# Fitting a nanobody to a site made of loops and strand edges

How can one binder satisfy acidic side chains, exposed backbone and a hydrophobic patch at once? Polar groups need well-placed hydrogen-bond partners to replace water, while nonpolar ones need a matching shape. This site on a DUF1330 domain-containing protein from Actinomycetes posed both problems to a 121-residue nanobody. Every structure and binding outcome described here was computed rather than measured.

Target sequence: MTAPAYVLVRSDDLQLTPELGEYVRSVDASLTAYGAEILVQNLPARVLEGSWGGFVTLLRFADPASAERWYDSPEYRAVRHLRQQSSTPTAIIVEGVAPGHISADLADIFGLR

Starting nanobody: QVQLVETGGGLVQPGGSLRLSCTASGFAIGDYTPNWVRQAPGKGLEWLSSIGYKTGRKTYADSVKGRFTISRDNAKNTLYLQMNSLQPDDTAVYFCARLSYEPYYVLGFYWGQGTQVTVSS

Here is the predicted structure of the unmutated complex.
């Protein structure tokens, strides 16, 4: 069993341009082709502590390799610039945990006794 | 209470210039990404320009690039649109607008009442 991967995008300065409209109407093809699931799309967040700006998008993939292949794919690159032109984005890929993970497992990983 | 009030419209000859103002109240103009939008007679809404709240990044519709300039003055809580080289096709009611949202939800837009711009020889 492989852990899922997540792509998190923070879209600062989100601007509702015609290019963003074209992007949102066209991006599904690339997402479907690489097995992505949209969990959150350009939504504002409540800040609980610290600072956070911008709108949030969260995608889930079967594994990090799928997320990496999607991001650099011809299908996504055909529309990626439309999103990048319409905000000041930060985008990352992170790997999730295996099924059954609990927070205490991190104590062993980091040697926190 | 959020309010947006546009001013500066009027009648201008082709090739002329106007500067629109949008004064905000109930929020700080520098904390949100505001927009200029217009509606020509018998047409739908057309997005024109925006200025990013965090970086000040300016974006423009292709129809106005090079002719219109968005700016803001946070001390006066005012957004501006400098419109140069105006043509008859620029005749419209011009609005400033801002997304209305809360944590978790986008609720729509706050709009001003608009200001009429008429370009006629």
């Amino acid at each position: 069993m492989t852990a899922p991967a997540y792509v998190l995008v923070r879209s600062d300065d989100l601007q509702l341009t015609p290019e963003l409209g074209e992007y949102v109407r066209s991006v599904d093809a690339s997402l479907t082709a690489y097995g992505a699931e949209i969990l959150v799309q350009n939504l504002p967040a409540r800040v609980l502590e610290g600072s956070w700006g911008g709108f949030v998008t969260l995608l889930r993939f079967a594994d990090p390799a799928s997320a990496e292949r999607w991001y650099d794919s011809p299908e996504y690159r055909a529309v990626r610039h439309l999103r990048q032109q319409s905000s000041t984005p930060t985008a990352i890929i992170v790997e999730g945990v295996a099924p059954g993970h609990i927070s205490a497992d991190l104590a062993d990983i980091f040697g926190l006794r | 209470q959020v309010q947006l009030v546009e001013t500066g419209g009027g009648l201008v000859q082709p090739g002329g210039s106007l500067r629109l103002s949008c004064t905000a109240s109930g929020f700080a103009i520098g904390d949100y990404t505001p927009n200029w939008v217009r509606q020509a007679p018998g047409k739908g809404l057309e997005w024109l320009s925006s200025i990013g709240y965090k970086t000040g990044r300016k974006t423009y519709a292709d129809s106005v690039k090079g002719r219109f300039t968005i700016s803001r003055d946070n001390a006066k809580n005012t957004l501006y649109l400098q419109m140069n080289s105006l043509q008859p096709d620029d005749t419209a009611v011009y609005f400033c607008a801002r997304l209305s949202y809360e944590p978790y939800y986008v609720l729509g837009f706050y709009w001003g009442q608009g200001t009429q711009v008429t370009v006629s020889s």

Numbering is sequential along each chain and follows no antibody scheme. In the starting model, the binder's second antigen-binding loop, CDR2, lay along target D12, D13 and Q15, while CDR3 met target L16, P44, R46 and F55. Each step made substitutions in the baseline, the best binder design up to that point, and was compared with it.

## Step 1: K54S/V106I

In CDR2, K54 formed a salt bridge with target D12 but sat near the like charge of target R10. In CDR3, V106 only grazed target P44 and F55. Incorporating K54S/V106I was predicted to boost affinity, and the variant became the baseline.

S54 gave up the salt bridge but kept a backbone hydrogen bond to target D13, while the longer I106 packed against target F55. Relief of repulsion and better hydrophobic contact were both plausible causes, but neither substitution was tested alone.

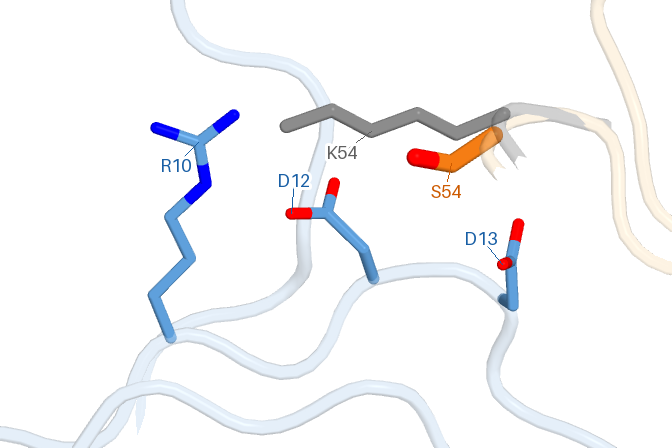
K54S beside target R10, D12 and D13, with the old side chain gray, the new one orange and target residues blue. Only one of the repeated predictions is pictured each time, with dashes for its possible hydrogen bonds; the discussion ignores those that don't recur across predictions.

## Step 2: Y104V

Y104 in CDR3 rested on target R46 and shared a backbone-to-backbone hydrogen bond with target P44. When binding was modelled for Y104V, the result was a large loss relative to the baseline.

The variant could not be placed reliably on the target. Valine has the same backbone groups, so the missing ring may have mattered both for covering the arginine and for positioning the loop.

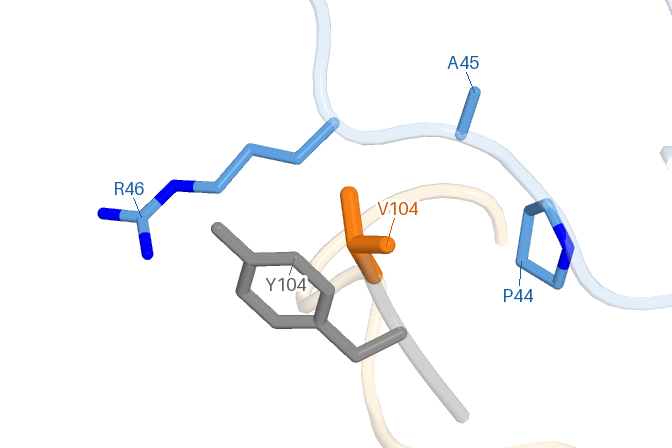
Y104V with target P44, A45 and R46.

## Step 3: R57Q

R57 in CDR2 lay against target S87 and hydrogen-bonded to its backbone, while its own backbone bonded to target Q15. Introducing R57Q left predicted affinity about the same, and the baseline was retained.

Q57 kept the bond to target Q15 and found the backbone of target Q85 instead of S87, while binder T55 gained packing on target T88. One polar contact apparently replaced another, suggesting that positive charge was dispensable here.

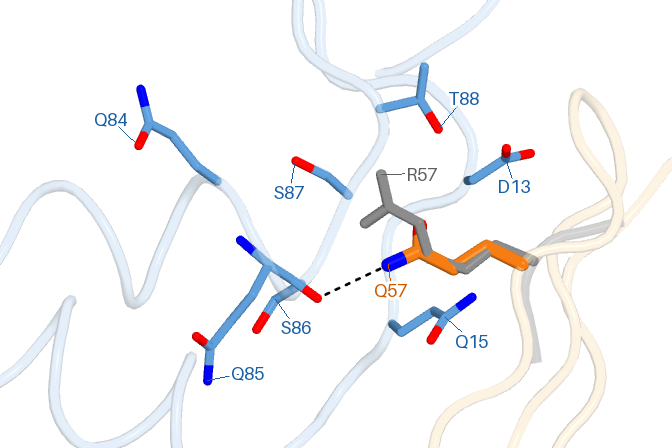
R57Q with target Q15, Q85, S87 and their neighbors.

## Step 4: N35W/Y104W

N35 in CDR1 made marginal contact with target L16, and Y104 engaged target P44 and R46. Incorporating N35W/Y104W was predicted to reduce affinity sharply, so the pair was dropped.

No dependable model of the complex emerged. Either bulky tryptophan could have crowded its surroundings, and their effects could not be separated.

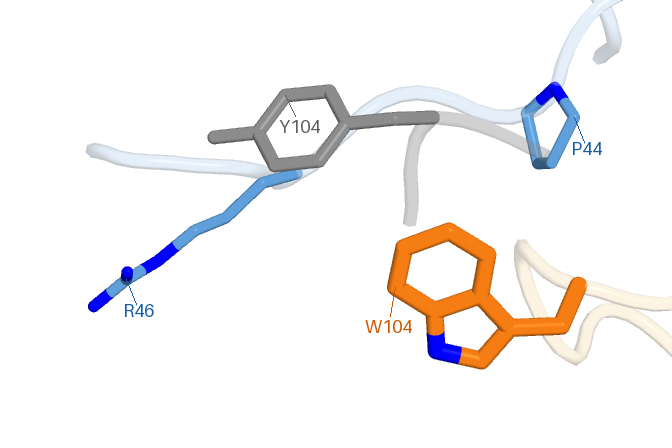
Y104W with target P44 and R46, the variant overlaid on the earlier design's pose.

## Step 5: R57K/Y105R

R57 contacted target Q15 and S87, whereas Y105 in CDR3 merely brushed target P44. Binding was computed for R57K/Y105R, and the result was a gain over the baseline. Both substitutions were carried forward.

K57 lost the backbone bond to target Q15 but hydrogen-bonded to the backbones of target Q84, Q85 and S87. Binder T55 added a hydrogen bond and packing with target T88, while R105 remained peripheral. Lysine's ammonium group suits the exposed carbonyls at a helix end, which offered a likely explanation, although a contribution from R105 could not be excluded.

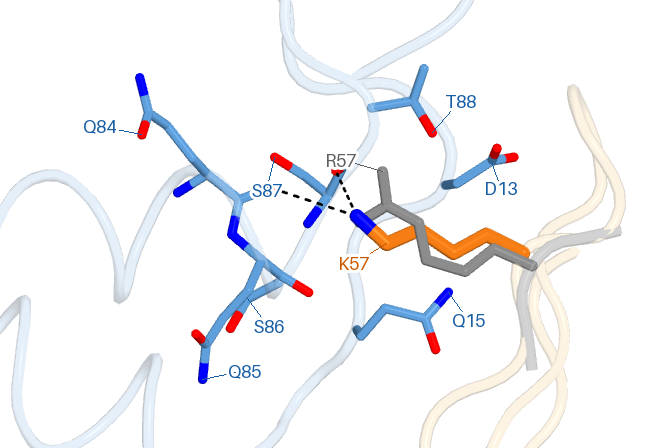
R57K with target Q84, Q85, S87, T88 and nearby residues.

## Step 6: T55N/Y104G

T55 in CDR2 hydrogen-bonded to target D13 and T88, and Y104 met target P44 and R46. Introducing T55N/Y104G greatly decreased predicted affinity, and the baseline stood.

The binding geometry became uncertain. Asparagine may have misplaced the polar contacts of threonine, or glycine may have loosened CDR3 while removing its ring at 104.

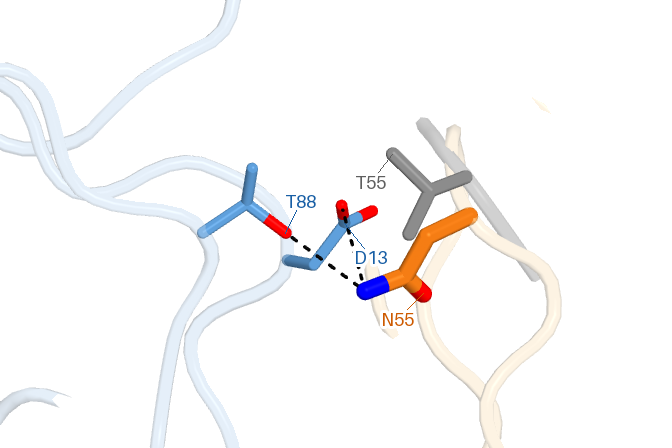
T55N with target D13 and T88.

## Step 7: R105W

R105 lay at the rim of the interface, scarcely reaching target P44. Incorporating R105W was predicted to reduce affinity severely, so arginine stayed.

The model settled on no trustworthy arrangement, and the sparse original contact did not explain the loss. Since both tyrosine and arginine had been accommodated, tryptophan's broad double ring may have disturbed the loop.

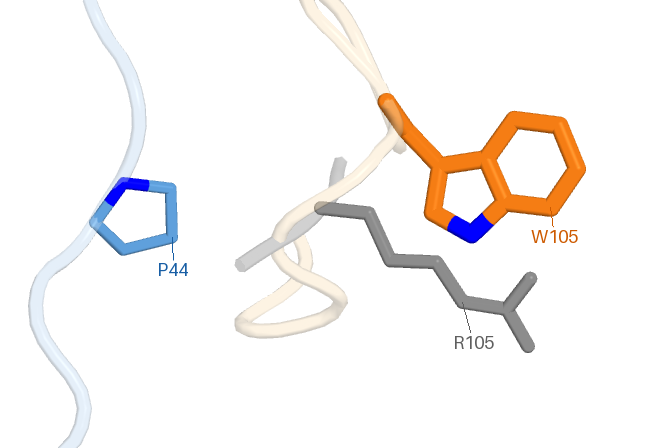
R105W beside target P44.

## Step 8: P103W

P103 in CDR3 packed against target R46. Modelling the binding of P103W gave a large loss relative to the baseline, which was kept.

W103 still touched target R46, and binder K57 gained a backbone bond to target Q15. However, binder Y104 lost both its bond to target P44 and its packing on target R46. Proline's constrained backbone had probably helped present its neighbor, a role that preserving the local contact could not replace.

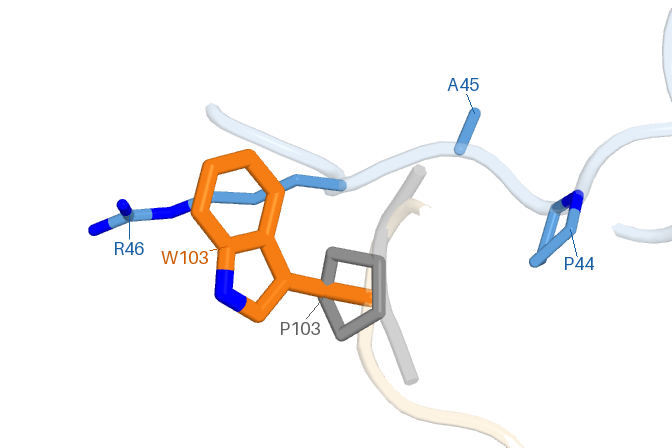
P103W with target P44, A45 and R46.

## Step 9: I106M

I106 sat against the ring of target F55. Introducing I106M decreased predicted affinity by a wide margin, and isoleucine was retained.

M106 held no consistent target contact. Elsewhere, binder S50 traded its hydrogen bond to target Q15 for packing, and binder K57 gained a backbone bond to that glutamine but lost packing on target S87. Flexible methionine seemed a poorer fit than a compact, branched side chain, despite being hydrophobic too.

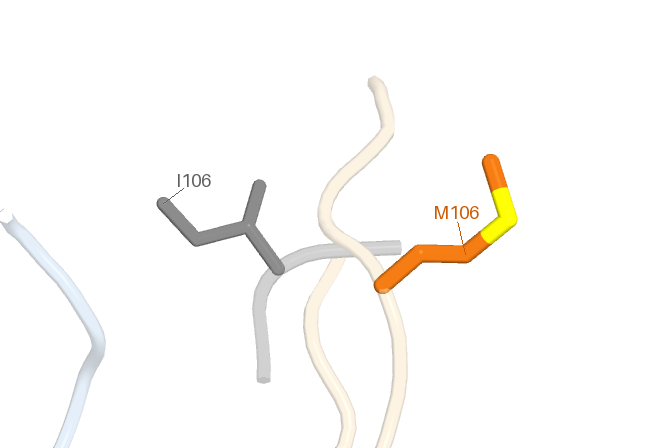
I106M with the old binder overlaid on the new pose and no target residue close enough to draw.

## Step 10: Y104L

Y104 still lay on target R46, its backbone bonded to target P44. Binding was examined for Y104L, and the computed result fell far below the baseline, which stayed in place.

No convincing bound orientation was found. Leucine is larger than valine but also failed to replace tyrosine, suggesting a need for the flat ring or its hydroxyl.

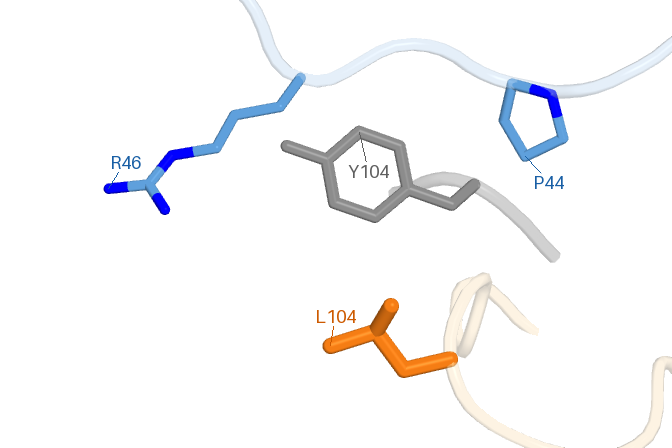
Y104L with target P44 and R46, the variant superposed on the earlier design's pose.

## Step 11: T33L/P103S

T33 in CDR1 skimmed target D13, L14 and Q15, while P103 leaned on target R46. Incorporating T33L/P103S was expected from the model to reduce affinity greatly, and neither was kept.

The complex was too uncertain to interpret. Leucine might have been too long for the space, or serine might have relaxed a turn that proline had held.

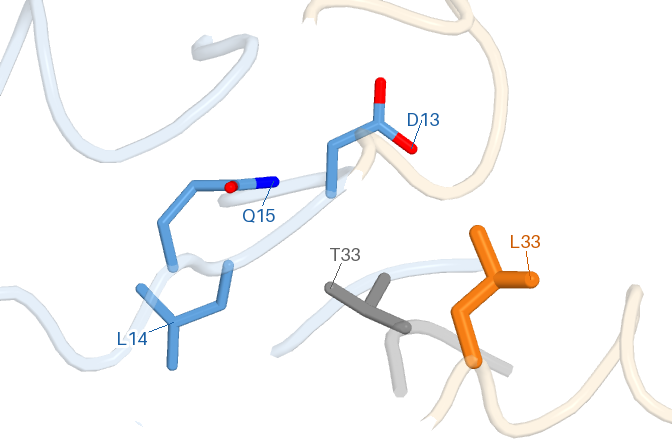
T33L with target D13, L14 and Q15, the variant placed on the earlier design's pose.

## Step 12: S50T

S50 in CDR2 hydrogen-bonded to target Q15. Introducing S50T sharply decreased predicted affinity, so serine remained.

The variant had no reliable placement. Threonine preserves the hydroxyl, but its extra methyl group may have crowded the site or turned that hydroxyl away from its partner.

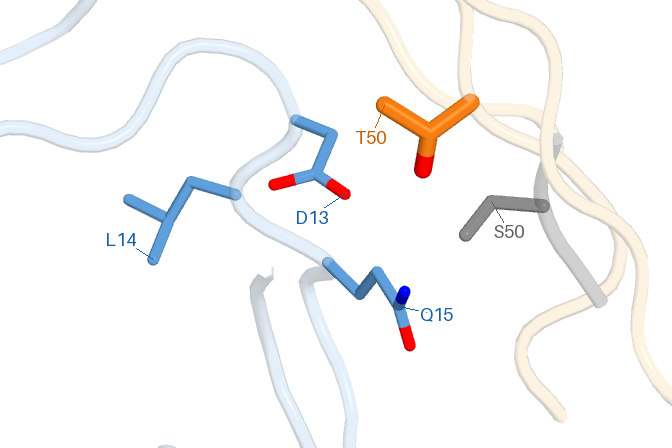
S50T with target D13, L14 and Q15.

## Step 13: K57L

K57 donated hydrogen bonds to the backbones of target Q84, Q85 and S87. Incorporating K57L was predicted to cause a large drop in affinity, and lysine was retained.

L57 packed against target D13, Q15 and S87 and made a backbone bond to target Q15, but the bonds to the helix end disappeared. Arginine, glutamine and lysine all have side-chain donors, and nonpolar packing apparently could not compensate for their absence.

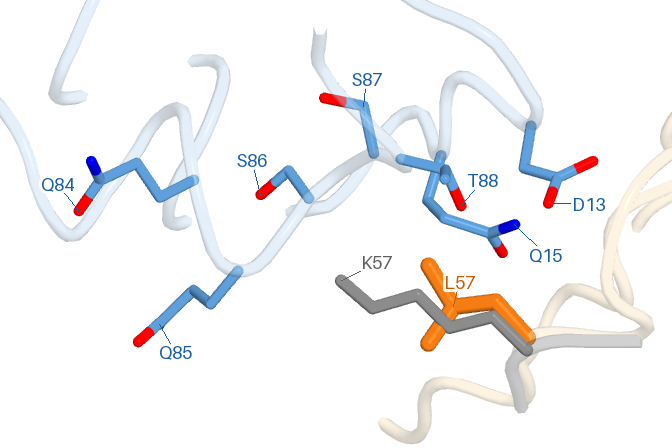
K57L with target D13, Q15 and the stretch from Q84 to T88.

## Step 14: E102D

E102 in CDR3 had only a glancing contact with target P44. The modelled binding of E102D showed a large loss relative to the baseline, so it was set aside.

No well-defined complex resulted. The substitution kept the charge and removed just one methylene group, and the target contacts offered no explanation.

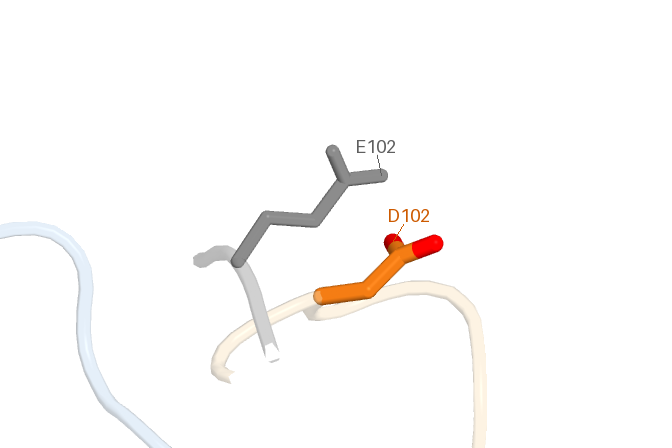
E102D, with no target residue near enough to be shown.

## Step 15: T33W/T59A

T33 lightly touched target D13, L14 and Q15, while T59 in CDR2 both packed against and hydrogen-bonded to target Q15. Introducing T33W/T59A strongly decreased predicted affinity, leaving the baseline as it was.

The binder's position was unresolved. Alanine removed a hydroxyl and tryptophan added considerable bulk, either of which could have been responsible.

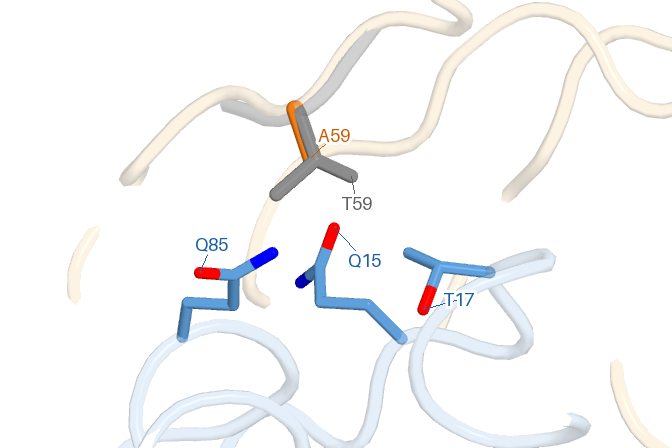
T59A with target Q15, T17 and Q85, the variant overlaid on the earlier design's pose.

## Step 16: T33V

T33 remained just within reach of target D13, L14 and Q15. Incorporating T33V was predicted to boost affinity, and this variant became the baseline.

V33 packed against target D13 and L14. Binder K57 gained a backbone bond to target Q15 and lost its bond to target Q85. Valine replaces threonine's hydroxyl with a methyl group, so it probably improved nonpolar contact without demanding the room that leucine or tryptophan would need.

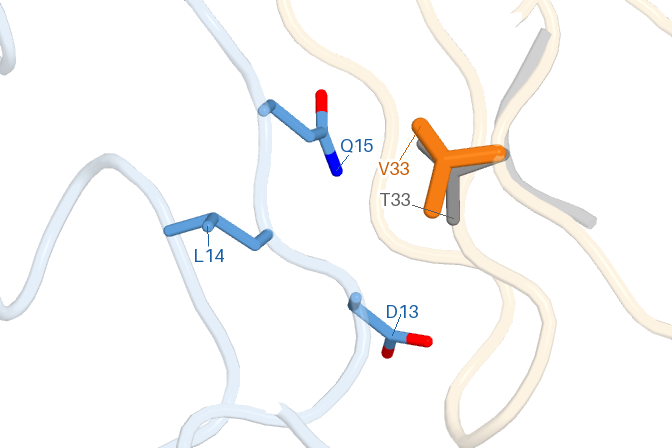
T33V with target D13, L14 and Q15.

## Step 17: S50G/Y101I

S50 hydrogen-bonded to and rested against target Q15, and Y101 in CDR3 covered target P44 and F55. Binding was computed for S50G/Y101I, and the result was a large loss, so the baseline held.

G50 hardly reached target Q15, although binder V33 now packed there. I101 kept both of tyrosine's partners, but binder Y104 lost its backbone bond to target P44. The cost could have come from the missing serine hydroxyl, a shifted CDR3, or both.

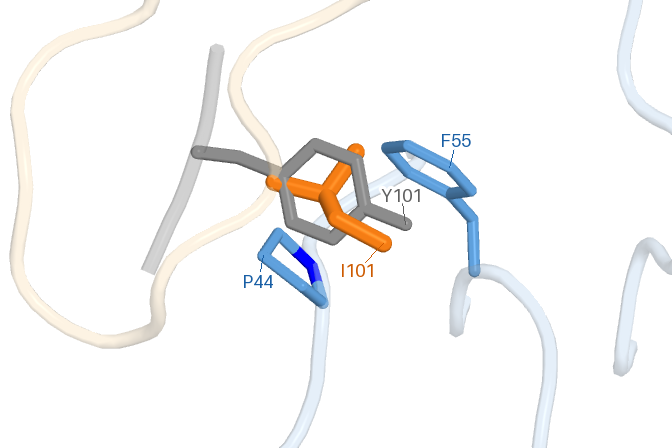
Y101I with target P44 and F55.

## Step 18: Y104I

In the baseline, Y104 retained its contacts with target P44 and R46. Introducing Y104I greatly decreased predicted affinity, and tyrosine stayed.

I104 made no lasting target contact. Binder P103 also lost its packing on target R46, as did binder S54 on target D12. Together with valine and leucine, this suggested that tyrosine seated the loop in a way aliphatic side chains could not.

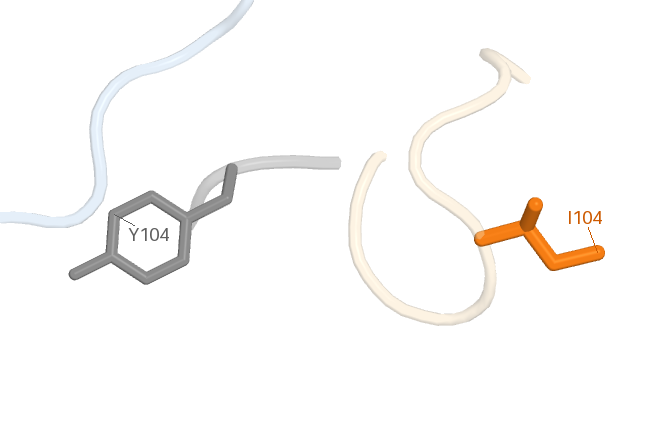
Y104I with the old binder superposed on the new pose and no target residue within drawing range.

## Step 19: K57G/L99V

K57 bonded to target Q15, Q84 and S87, while L99 in CDR3 packed against target L16 and F55. Incorporating K57G/L99V was predicted to reduce affinity steeply, and the pair was discarded.

No credible bound structure was obtained. Glycine removed the side-chain donor and valine shortened the reach toward the hydrophobic patch, so either may have contributed.

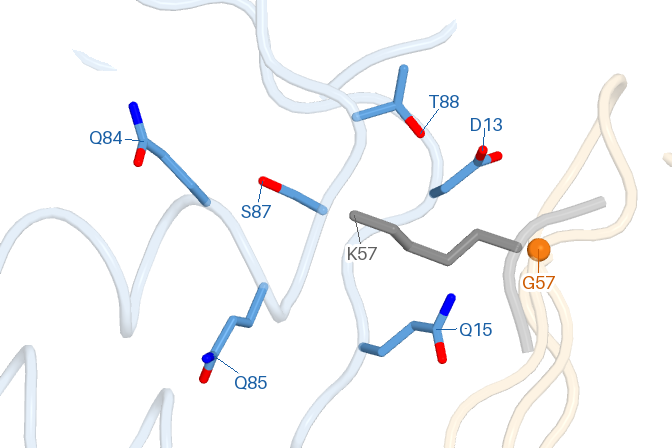
K57G with target Q15, Q84, S87 and their neighbors, the variant laid over the earlier design's pose.

## The resulting design and what the target favored

The best design overall came from step 16 and carried T33V/K54S/R57K/Y105R/V106I. Its predicted binding was far better than that of the starting nanobody, although confidence in the modelled interface was only moderate.

Final nanobody: QVQLVETGGGLVQPGGSLRLSCTASGFAIGDYVPNWVRQAPGKGLEWLSSIGYSTGKKTYADSVKGRFTISRDNAKNTLYLQMNSLQPDDTAVYFCARLSYEPYRILGFYWGQGTQVTVSS

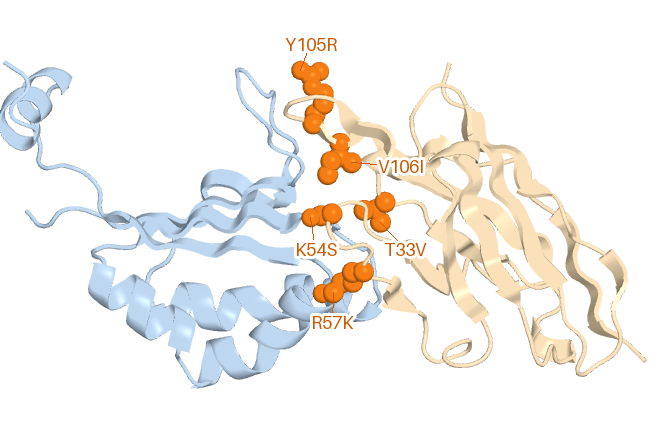
The whole final complex, with the target pale blue, the binder pale orange and side chains that differ from the start as orange spheres.

On the polar side, the predictions favored small hydroxyl-bearing binder residues: S50 and T59 at target Q15, and T55 at target D13 and T88. Position 57 called for a side-chain hydrogen-bond donor facing the target backbone from Q84 to S87, and position 33 for a compact valine against target D13 and L14. S54, K57, R105 and I106 all arrived in pairs, so their individual gains remained uncertain.

On the hydrophobic side, the favored design placed binder L99, Y101, I106 and F109 over target L16, P44 and F55, with P103 and Y104 against target R46. Binder W47 covered target T17 and P18, and binder Y53 engaged target D12 and D13, though neither these two nor F109 was varied.

The predictions argued against aliphatic residues at binder position 104, tryptophan at 103 or 105, leucine at 57 and methionine at 106, and even against the conservative S50T and E102D. Overall, they favored closely fitted polar partners in CDR2 and a CDR3 that kept its proline, its tyrosine at 104 and its branched hydrophobic contacts.